Designing a minibinder against a CENP-V/GFA domain-containing protein

A phenylalanine in a loop of the target, met by two helices of the binder, is the landmark of this site. The target is a CENP-V/GFA domain-containing protein from Sordariomycetes, and the binder is a 63-residue minibinder.

Target sequence: MASVKGSCNCGSITVSLATPPSKTVACHCRNCRRAGGPYSINYVVDESEVKVDDAQNTLNEYEDYKTASGNLARRNFCKACGSPIYTIDITMPGKLLIKASLFDDIVEDRMDVFLDRKIQWSG

Starting binder: QTKAERIFQKMLVASRGHPKLQSMAMKAFYENVDNLSVDILKAVLRKGSDLPEYRELLKEANQ

Computed backbone of the complex, before any changes:
């Protein structure tokens, strides 16, 4: 299976996945909506299978302590264009929640978390 | 939506206010996104069986 590559809006950060997961995960909690739109859509991948290219040093991090799970989420974004890139959940060392929205082709098979918080009109 | 997905959503609602249980459920989910099964969820439900809602969900999972 061929690797896939995505980028932030300004192109300063690119993300390469060796093998894209077969499913995305949509998180409907309030903080993920604020980070991603109607929800945040992610690939859950091992850090070893991800290459993040940040040659222009635009990657920055926000520590989010007020998550629905109660766990610290370290939200990484491009400070030049505002694009969210990935999140680290402190309880899941070695995994990255990569924003699937960075990629032109997004896997259609989807799992949901916090579905009871879904905006009703969102798909 | 599979039976496992339905049970998982109910687990997240039921464990609201119980951060250790919620973290266990989320960890099991993230480790098994591609292969989420009722059996995986039962293990978490058993560990949280002091919560009455988890005991009810375990009965549902066994059906």

That phenylalanine, F114, follows a target strand running through M111, D112 and V113. All structures and outcomes here are computed predictions, not laboratory measurements. Each variant is made from, and compared with, the parent, meaning the best design so far.

1. Problem: Is binding predicted to be tighter or looser after Y to Q at position 30? Solution: Looser. In the parent, Y30 on helix 2 rests against target V44, M92 and L97. The variant cannot be placed reliably on the target, so its contacts are unknown. Glutamine is smaller and more polar, and probably covers this hydrophobic patch less well than a ring. The parent stays.

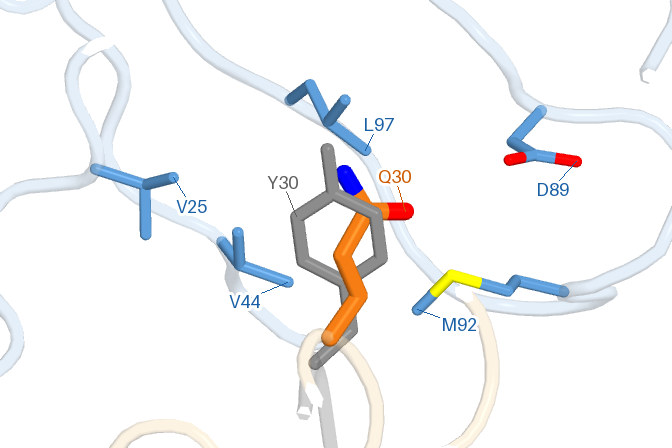
Y to Q at position 30, with the old side chain gray, the new one orange, and target V25, V44, D89, M92 and L97 blue. These views use one predicted model apiece and draw its polar contacts as dashes; the description keeps to bonds found in a majority of the models.

2. Problem: Is the variant with Q to R at position 22 likely to gain or lose affinity? Solution: Likely neither. Binder Q22, on helix 2, touches target F114. Arginine keeps that contact, reaches target S69 and hydrogen bonds to the backbone of A68, but it also brings positive charge near target R117. Repulsion may cancel the gains, and the replacement is set aside.

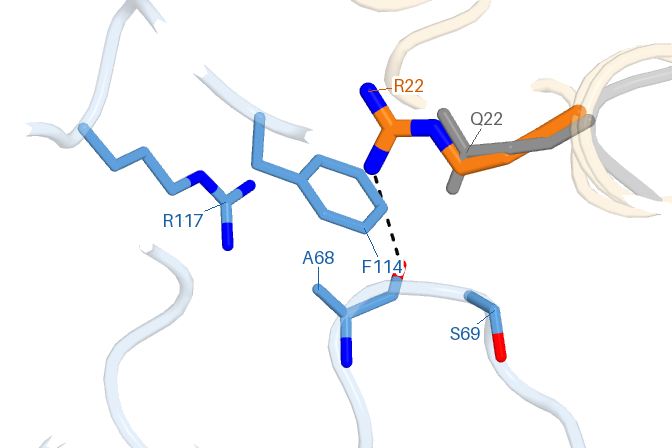
Q to R at position 22, with target A68, S69, F114 and R117.

3. Problem: Should we expect F to W at position 29 to keep, gain or lose binding? Solution: It is likely to lose binding. Binder F29, on helix 2, lies against target V25, M111 and V113. No dependable arrangement emerges with tryptophan, whose larger ring system may be too bulky for this nonpolar surface. The parent keeps F29.

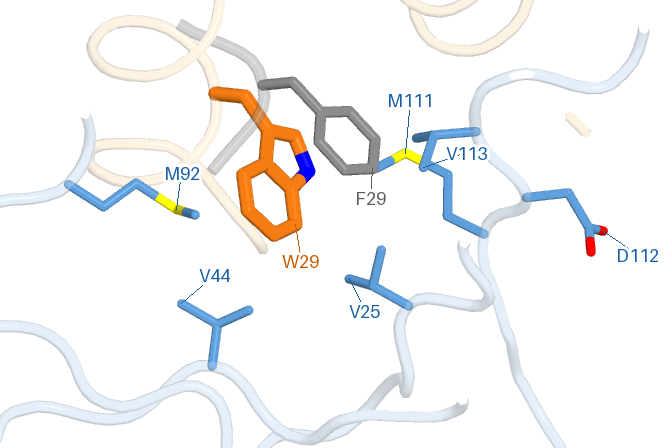
F to W at position 29, with target residues including V25, M111 and V113.

4. Problem: What do F to N at position 29 and Y to S at position 30 together do to predicted affinity? Solution: They lower it greatly. The parent's neighboring rings cover target V25, M111, V113, V44, M92 and L97. Small polar side chains presumably leave much of that surface bare, although the variant's placement is too uncertain to show it. The loss cannot be divided between the replacements, and neither is kept.

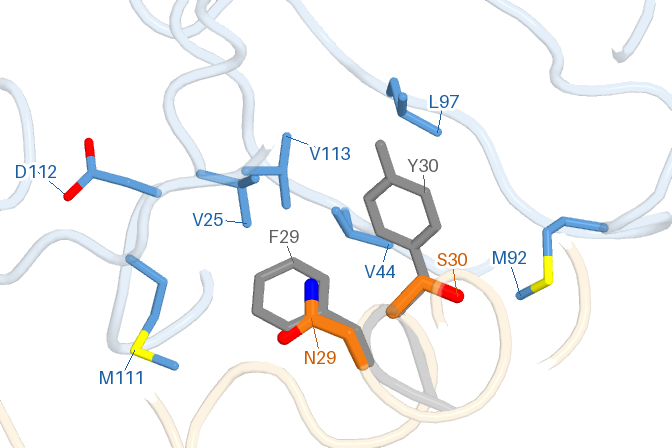
F to N at position 29 and Y to S at position 30, laid onto the parent's pose, with target V25, V44, M92, L97, M111 and V113.

5. Problem: Tighter or looser modelled binding after D to E at position 34? Solution: Tighter. D34, in a binder loop, hydrogen bonds to target S22. Glutamate keeps that bond, adds one to the serine's backbone and settles against the residue. The charge is unchanged, so the benefit plausibly comes from the reach of an extra methylene group. This variant becomes the parent.

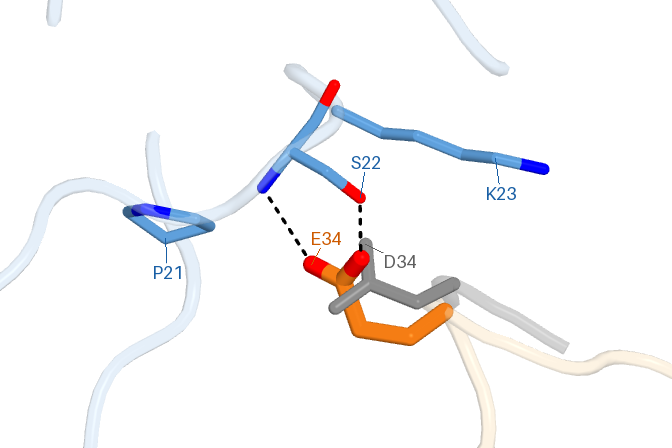
D to E at position 34, with target P21, S22 and K23.

6. Problem: With binder E34 in place, is Y to Q at position 30 likely to gain or lose affinity? Solution: Likely to lose it. Tyrosine meets target V44, M92 and L97 in the parent, while glutamine again leaves the binder's position unresolved. The improved loop contact apparently cannot make up for the missing ring, so Y30 stays.

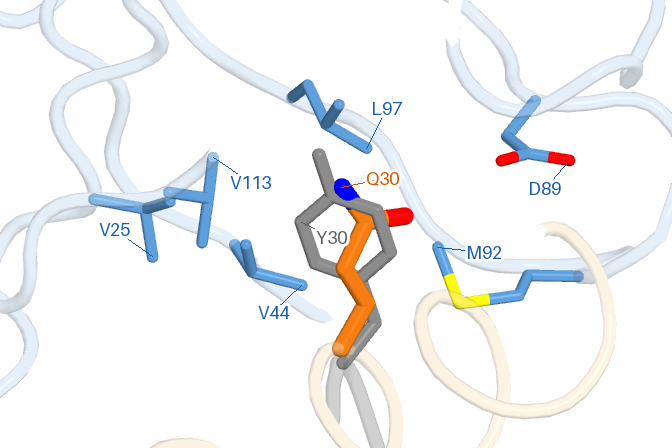
Y to Q at position 30, with target V25, V44, D89, M92, L97 and V113.

7. Problem: Would you expect Q to Y at position 9, with Y to N at position 30, to keep, gain or lose binding? Solution: It is likely to lose a great deal. Binder Q9, on helix 1, hydrogen bonds to the backbone of target D112 and L115. A bulky tyrosine may disrupt those bonds while asparagine uncovers the hydrophobic patch under binder Y30. With no trustworthy structure and both replacements made together, either could dominate. Both are dropped.

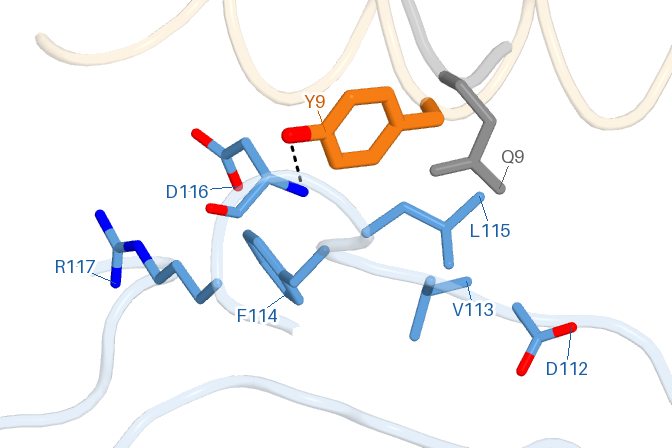
Q to Y at position 9, with the target stretch from D112 to R117.

8. Problem: What does E to W at position 34 do to computed affinity? Solution: It lowers it. Binder E34 hydrogen bonds to target S22, including its backbone, whereas the variant's contacts cannot be read with confidence. Tryptophan lacks the acceptor oxygens that aspartate and glutamate share, and probably suits this polar spot poorly. E34 is retained.

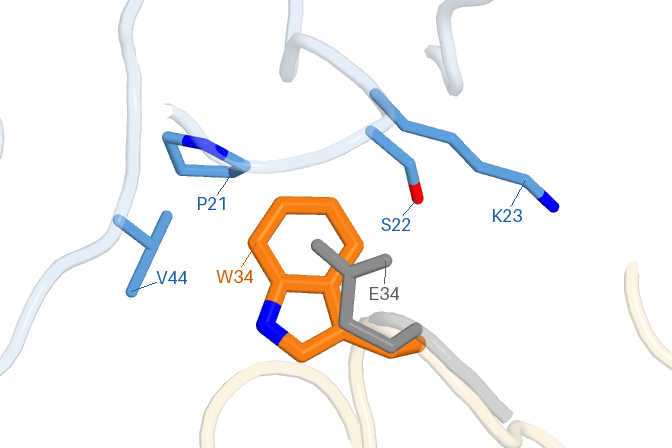
E to W at position 34, with target P21, S22, K23 and V44.

9. Problem: Tighter or looser predicted binding after Q to N at position 9 and Q to I at position 22? Solution: Tighter. Binder N9 keeps the backbone hydrogen bonds to target D112 and L115 and adds one to the backbone of F114, suggesting that the shorter amide fits better. Binder I22 touches target A68 and S69, where glutamine touched S69 and F114. This variant alone cannot assign the credit, and both replacements pass into the new parent.

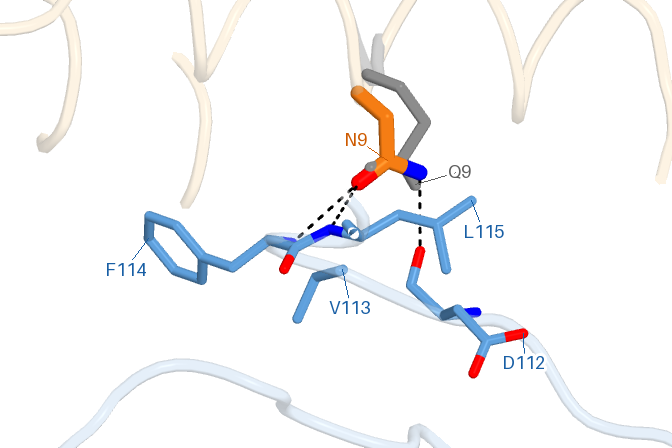
Q to N at position 9, with target D112, V113, F114 and L115.

10. Problem: In the parent carrying N9 and I22, is Y to Q at position 30 likely to gain or lose affinity? Solution: Likely to lose it. Glutamine still touches target M92 but gives up V44 and L97, supporting the idea that the ring's breadth matters. Elsewhere, binder E5 gains a salt bridge to target K23 and binder F8 reaches target M111, but these apparently do not compensate. The parent stands.

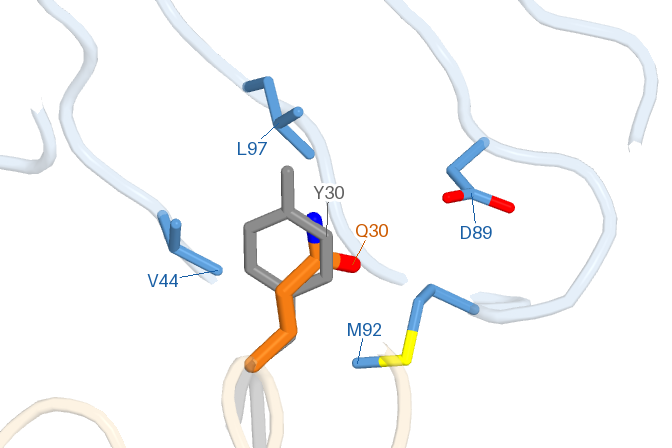
Y to Q at position 30, with target V44, D89, M92 and L97.

11. Problem: Is the variant with F to I at position 29 expected to keep, gain or lose binding? Solution: Likely to keep it. Isoleucine holds on to target M111 but loses V25 and V113. Meanwhile binder E5 forms a salt bridge with target K23, binder V33 touches that same lysine, and binder F8 meets target M111. These shifts may balance, suggesting that an aromatic ring is dispensable here. The parent is unchanged.

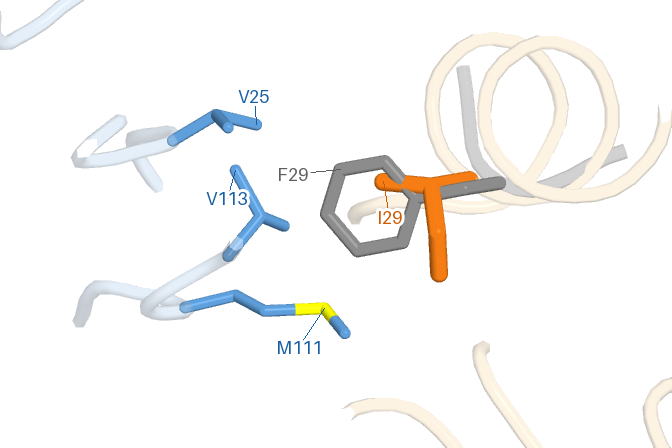
F to I at position 29, with target V25, M111 and V113.

12. Problem: What does L to F at position 36 do to predicted affinity? Solution: It raises it. Both side chains reach from a binder loop to target M111, but an aromatic face often pairs well with methionine's polarizable sulfur, which may explain the gain. Binder I22 also picks up target F114, and binder E5 hydrogen bonds to the backbone of target D112, though near its like charge. F36 is carried forward.

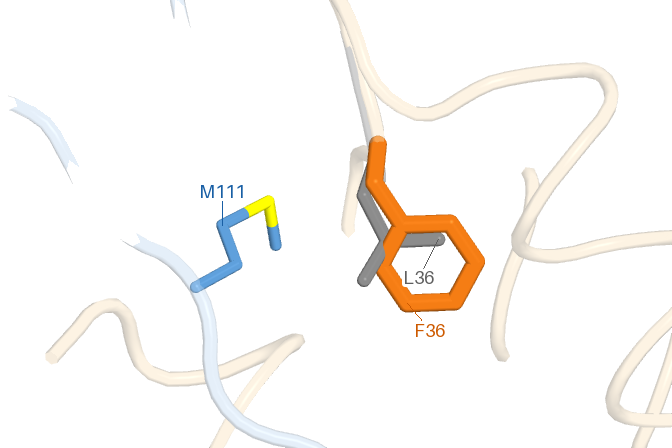
L to F at position 36, with target M111.

13. Problem: Tighter or looser computed binding after G to D at position 17? Solution: Neither, really. This binder loop position makes no lasting contact with the target as glycine or as aspartate. The salt bridge from binder R16 to target D116 disappears without evident cost, hinting that it contributes little. The parent keeps G17.

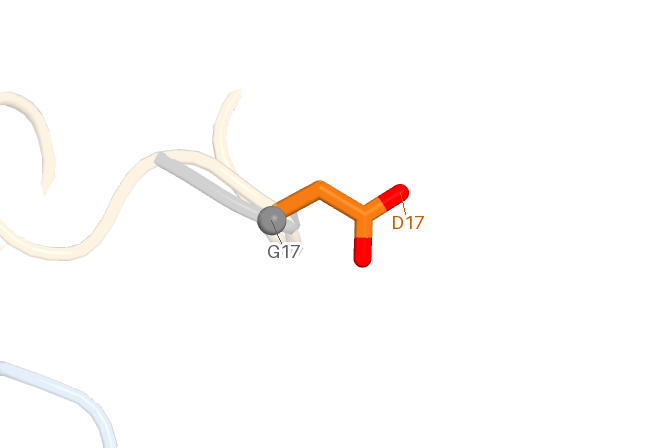
G to D at position 17, with no target residue near enough to be drawn.

14. Problem: With binder F36 present, is Y to Q at position 30 likely to gain or lose affinity? Solution: Likely to lose it. Glutamine again retains target M92 while losing V44 and L97. Binder E31 gains a contact with target M92, but binder M26 leaves target V113 and binder E5 loses its bond to target D112. Removing the ring seems to disturb more than its own patch, and the variant is discarded.

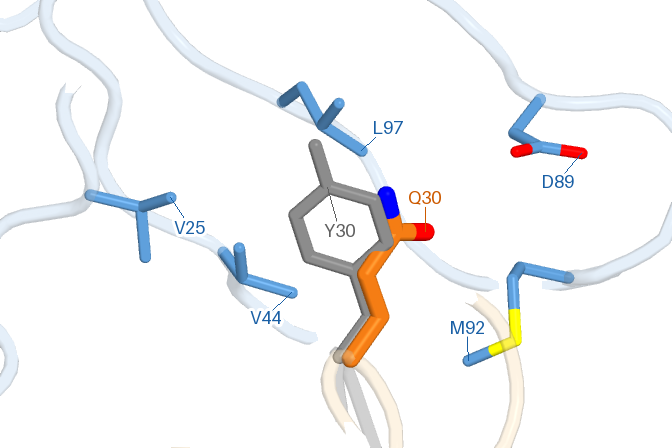
Y to Q at position 30, with target V25, V44, D89, M92 and L97.

15. Problem: Should we expect F to V at position 29 to keep, gain or lose binding? Solution: It is likely to gain binding. Valine preserves the contacts with target V25, M111 and V113, which isoleucine did not manage in an earlier parent. Binder F8 now meets target M111, binder Y30 reaches target D89, and binder E5 trades its bond and charge repulsion at target D112 for a salt bridge with K23. A compact nonpolar side chain may let its neighbors seat better. This variant becomes the parent.

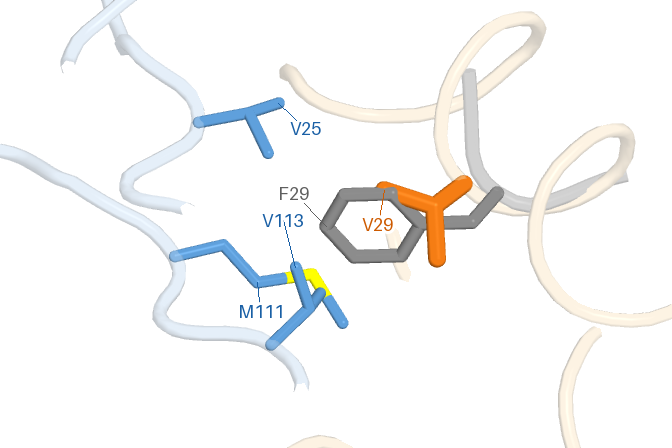
F to V at position 29, with target V25, M111 and V113.

16. Problem: What does N to Q at position 9 do to modelled affinity? Solution: It lowers it sharply. Glutamine still bonds to the backbone of target D112 and L115 but misses that of F114, and binder Y30 loses target D89. This reversal isolates position 9: the amide is the same, so side-chain length probably decides how well it meets the backbone. N9 stays.

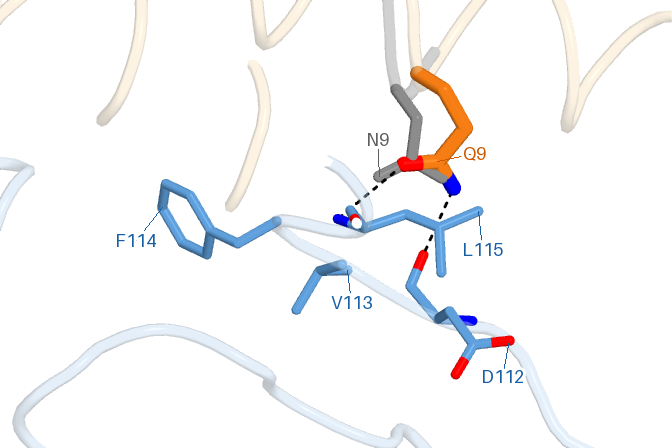
N to Q at position 9, with target D112, V113, F114 and L115.

17. Problem: Tighter or looser predicted binding after I to T at position 22 and V to L at position 33? Solution: Much looser. Threonine keeps target S69 and F114 but loses A68. Leucine, in a binder loop, adds target T24 and M111 to valine's contacts with K23 and V25, yet binder V29 loses target V25 and V113. The larger residue may displace its neighbor, though the effects of the replacements cannot be separated. Neither is kept.

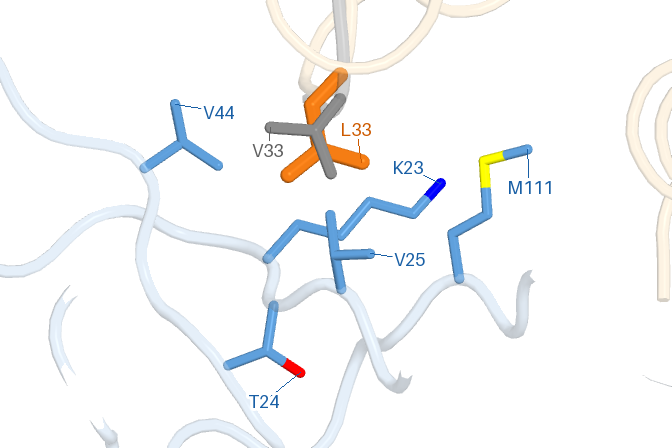
V to L at position 33, with target K23, T24, V25, V44 and M111.

18. Problem: Would you expect N to R at position 9 to keep, gain or lose binding? Solution: It is likely to lose heavily. Arginine still lies against target L115 but makes none of asparagine's backbone hydrogen bonds, probably because it is too long. Binder V29 also loses target V25 and V113, while binder Y30 exchanges target D89 for V25. The parent is retained.

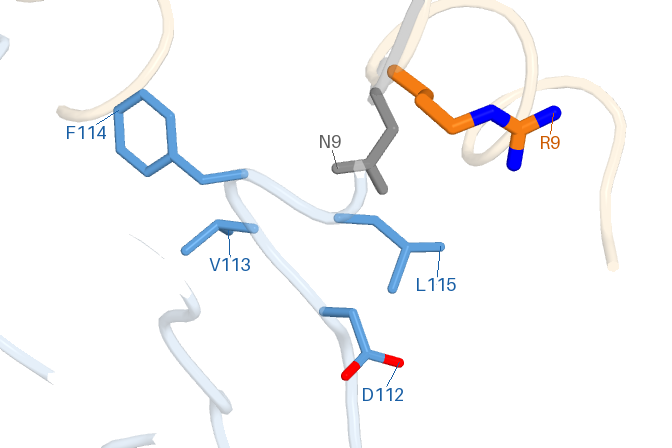
N to R at position 9, with target D112, V113, F114 and L115.

The best design overall carries Q to N at position 9, Q to I at position 22, F to V at position 29, D to E at position 34 and L to F at position 36. Its interface is modelled with confidence, and its predicted binding is far better than that of the starting design.

Final binder: QTKAERIFNKMLVASRGHPKLISMAMKAVYENVENFSVDILKAVLRKGSDLPEYRELLKEANQ

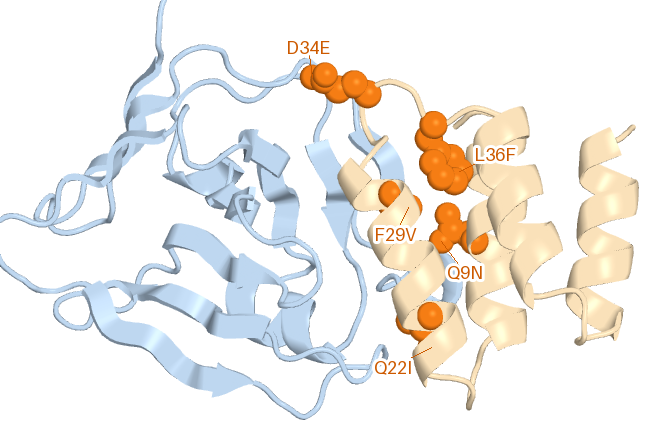
The whole final complex, with the target pale blue, the binder pale orange, and side chains that differ from the start as orange spheres.

Against this target, the predictions favor a closely fitted hydrophobic surface joined by polar side chains of suitable length. They favor tyrosine at binder position 30, over target V44, M92 and L97; compact valine at 29, against target V25, M111 and V113; and phenylalanine at 36, beside target M111. Binder L12, I22 and M26 surround target F114, although isoleucine's own contribution is unproven. The preferred polar contacts are a short amide at position 9, for the backbone of target D112, F114 and L115, and glutamate at 34, for target S22. The predictions argue against smaller polar residues at 30, tryptophan at 29 or 34, longer side chains at 9, and threonine at 22 combined with leucine at 33.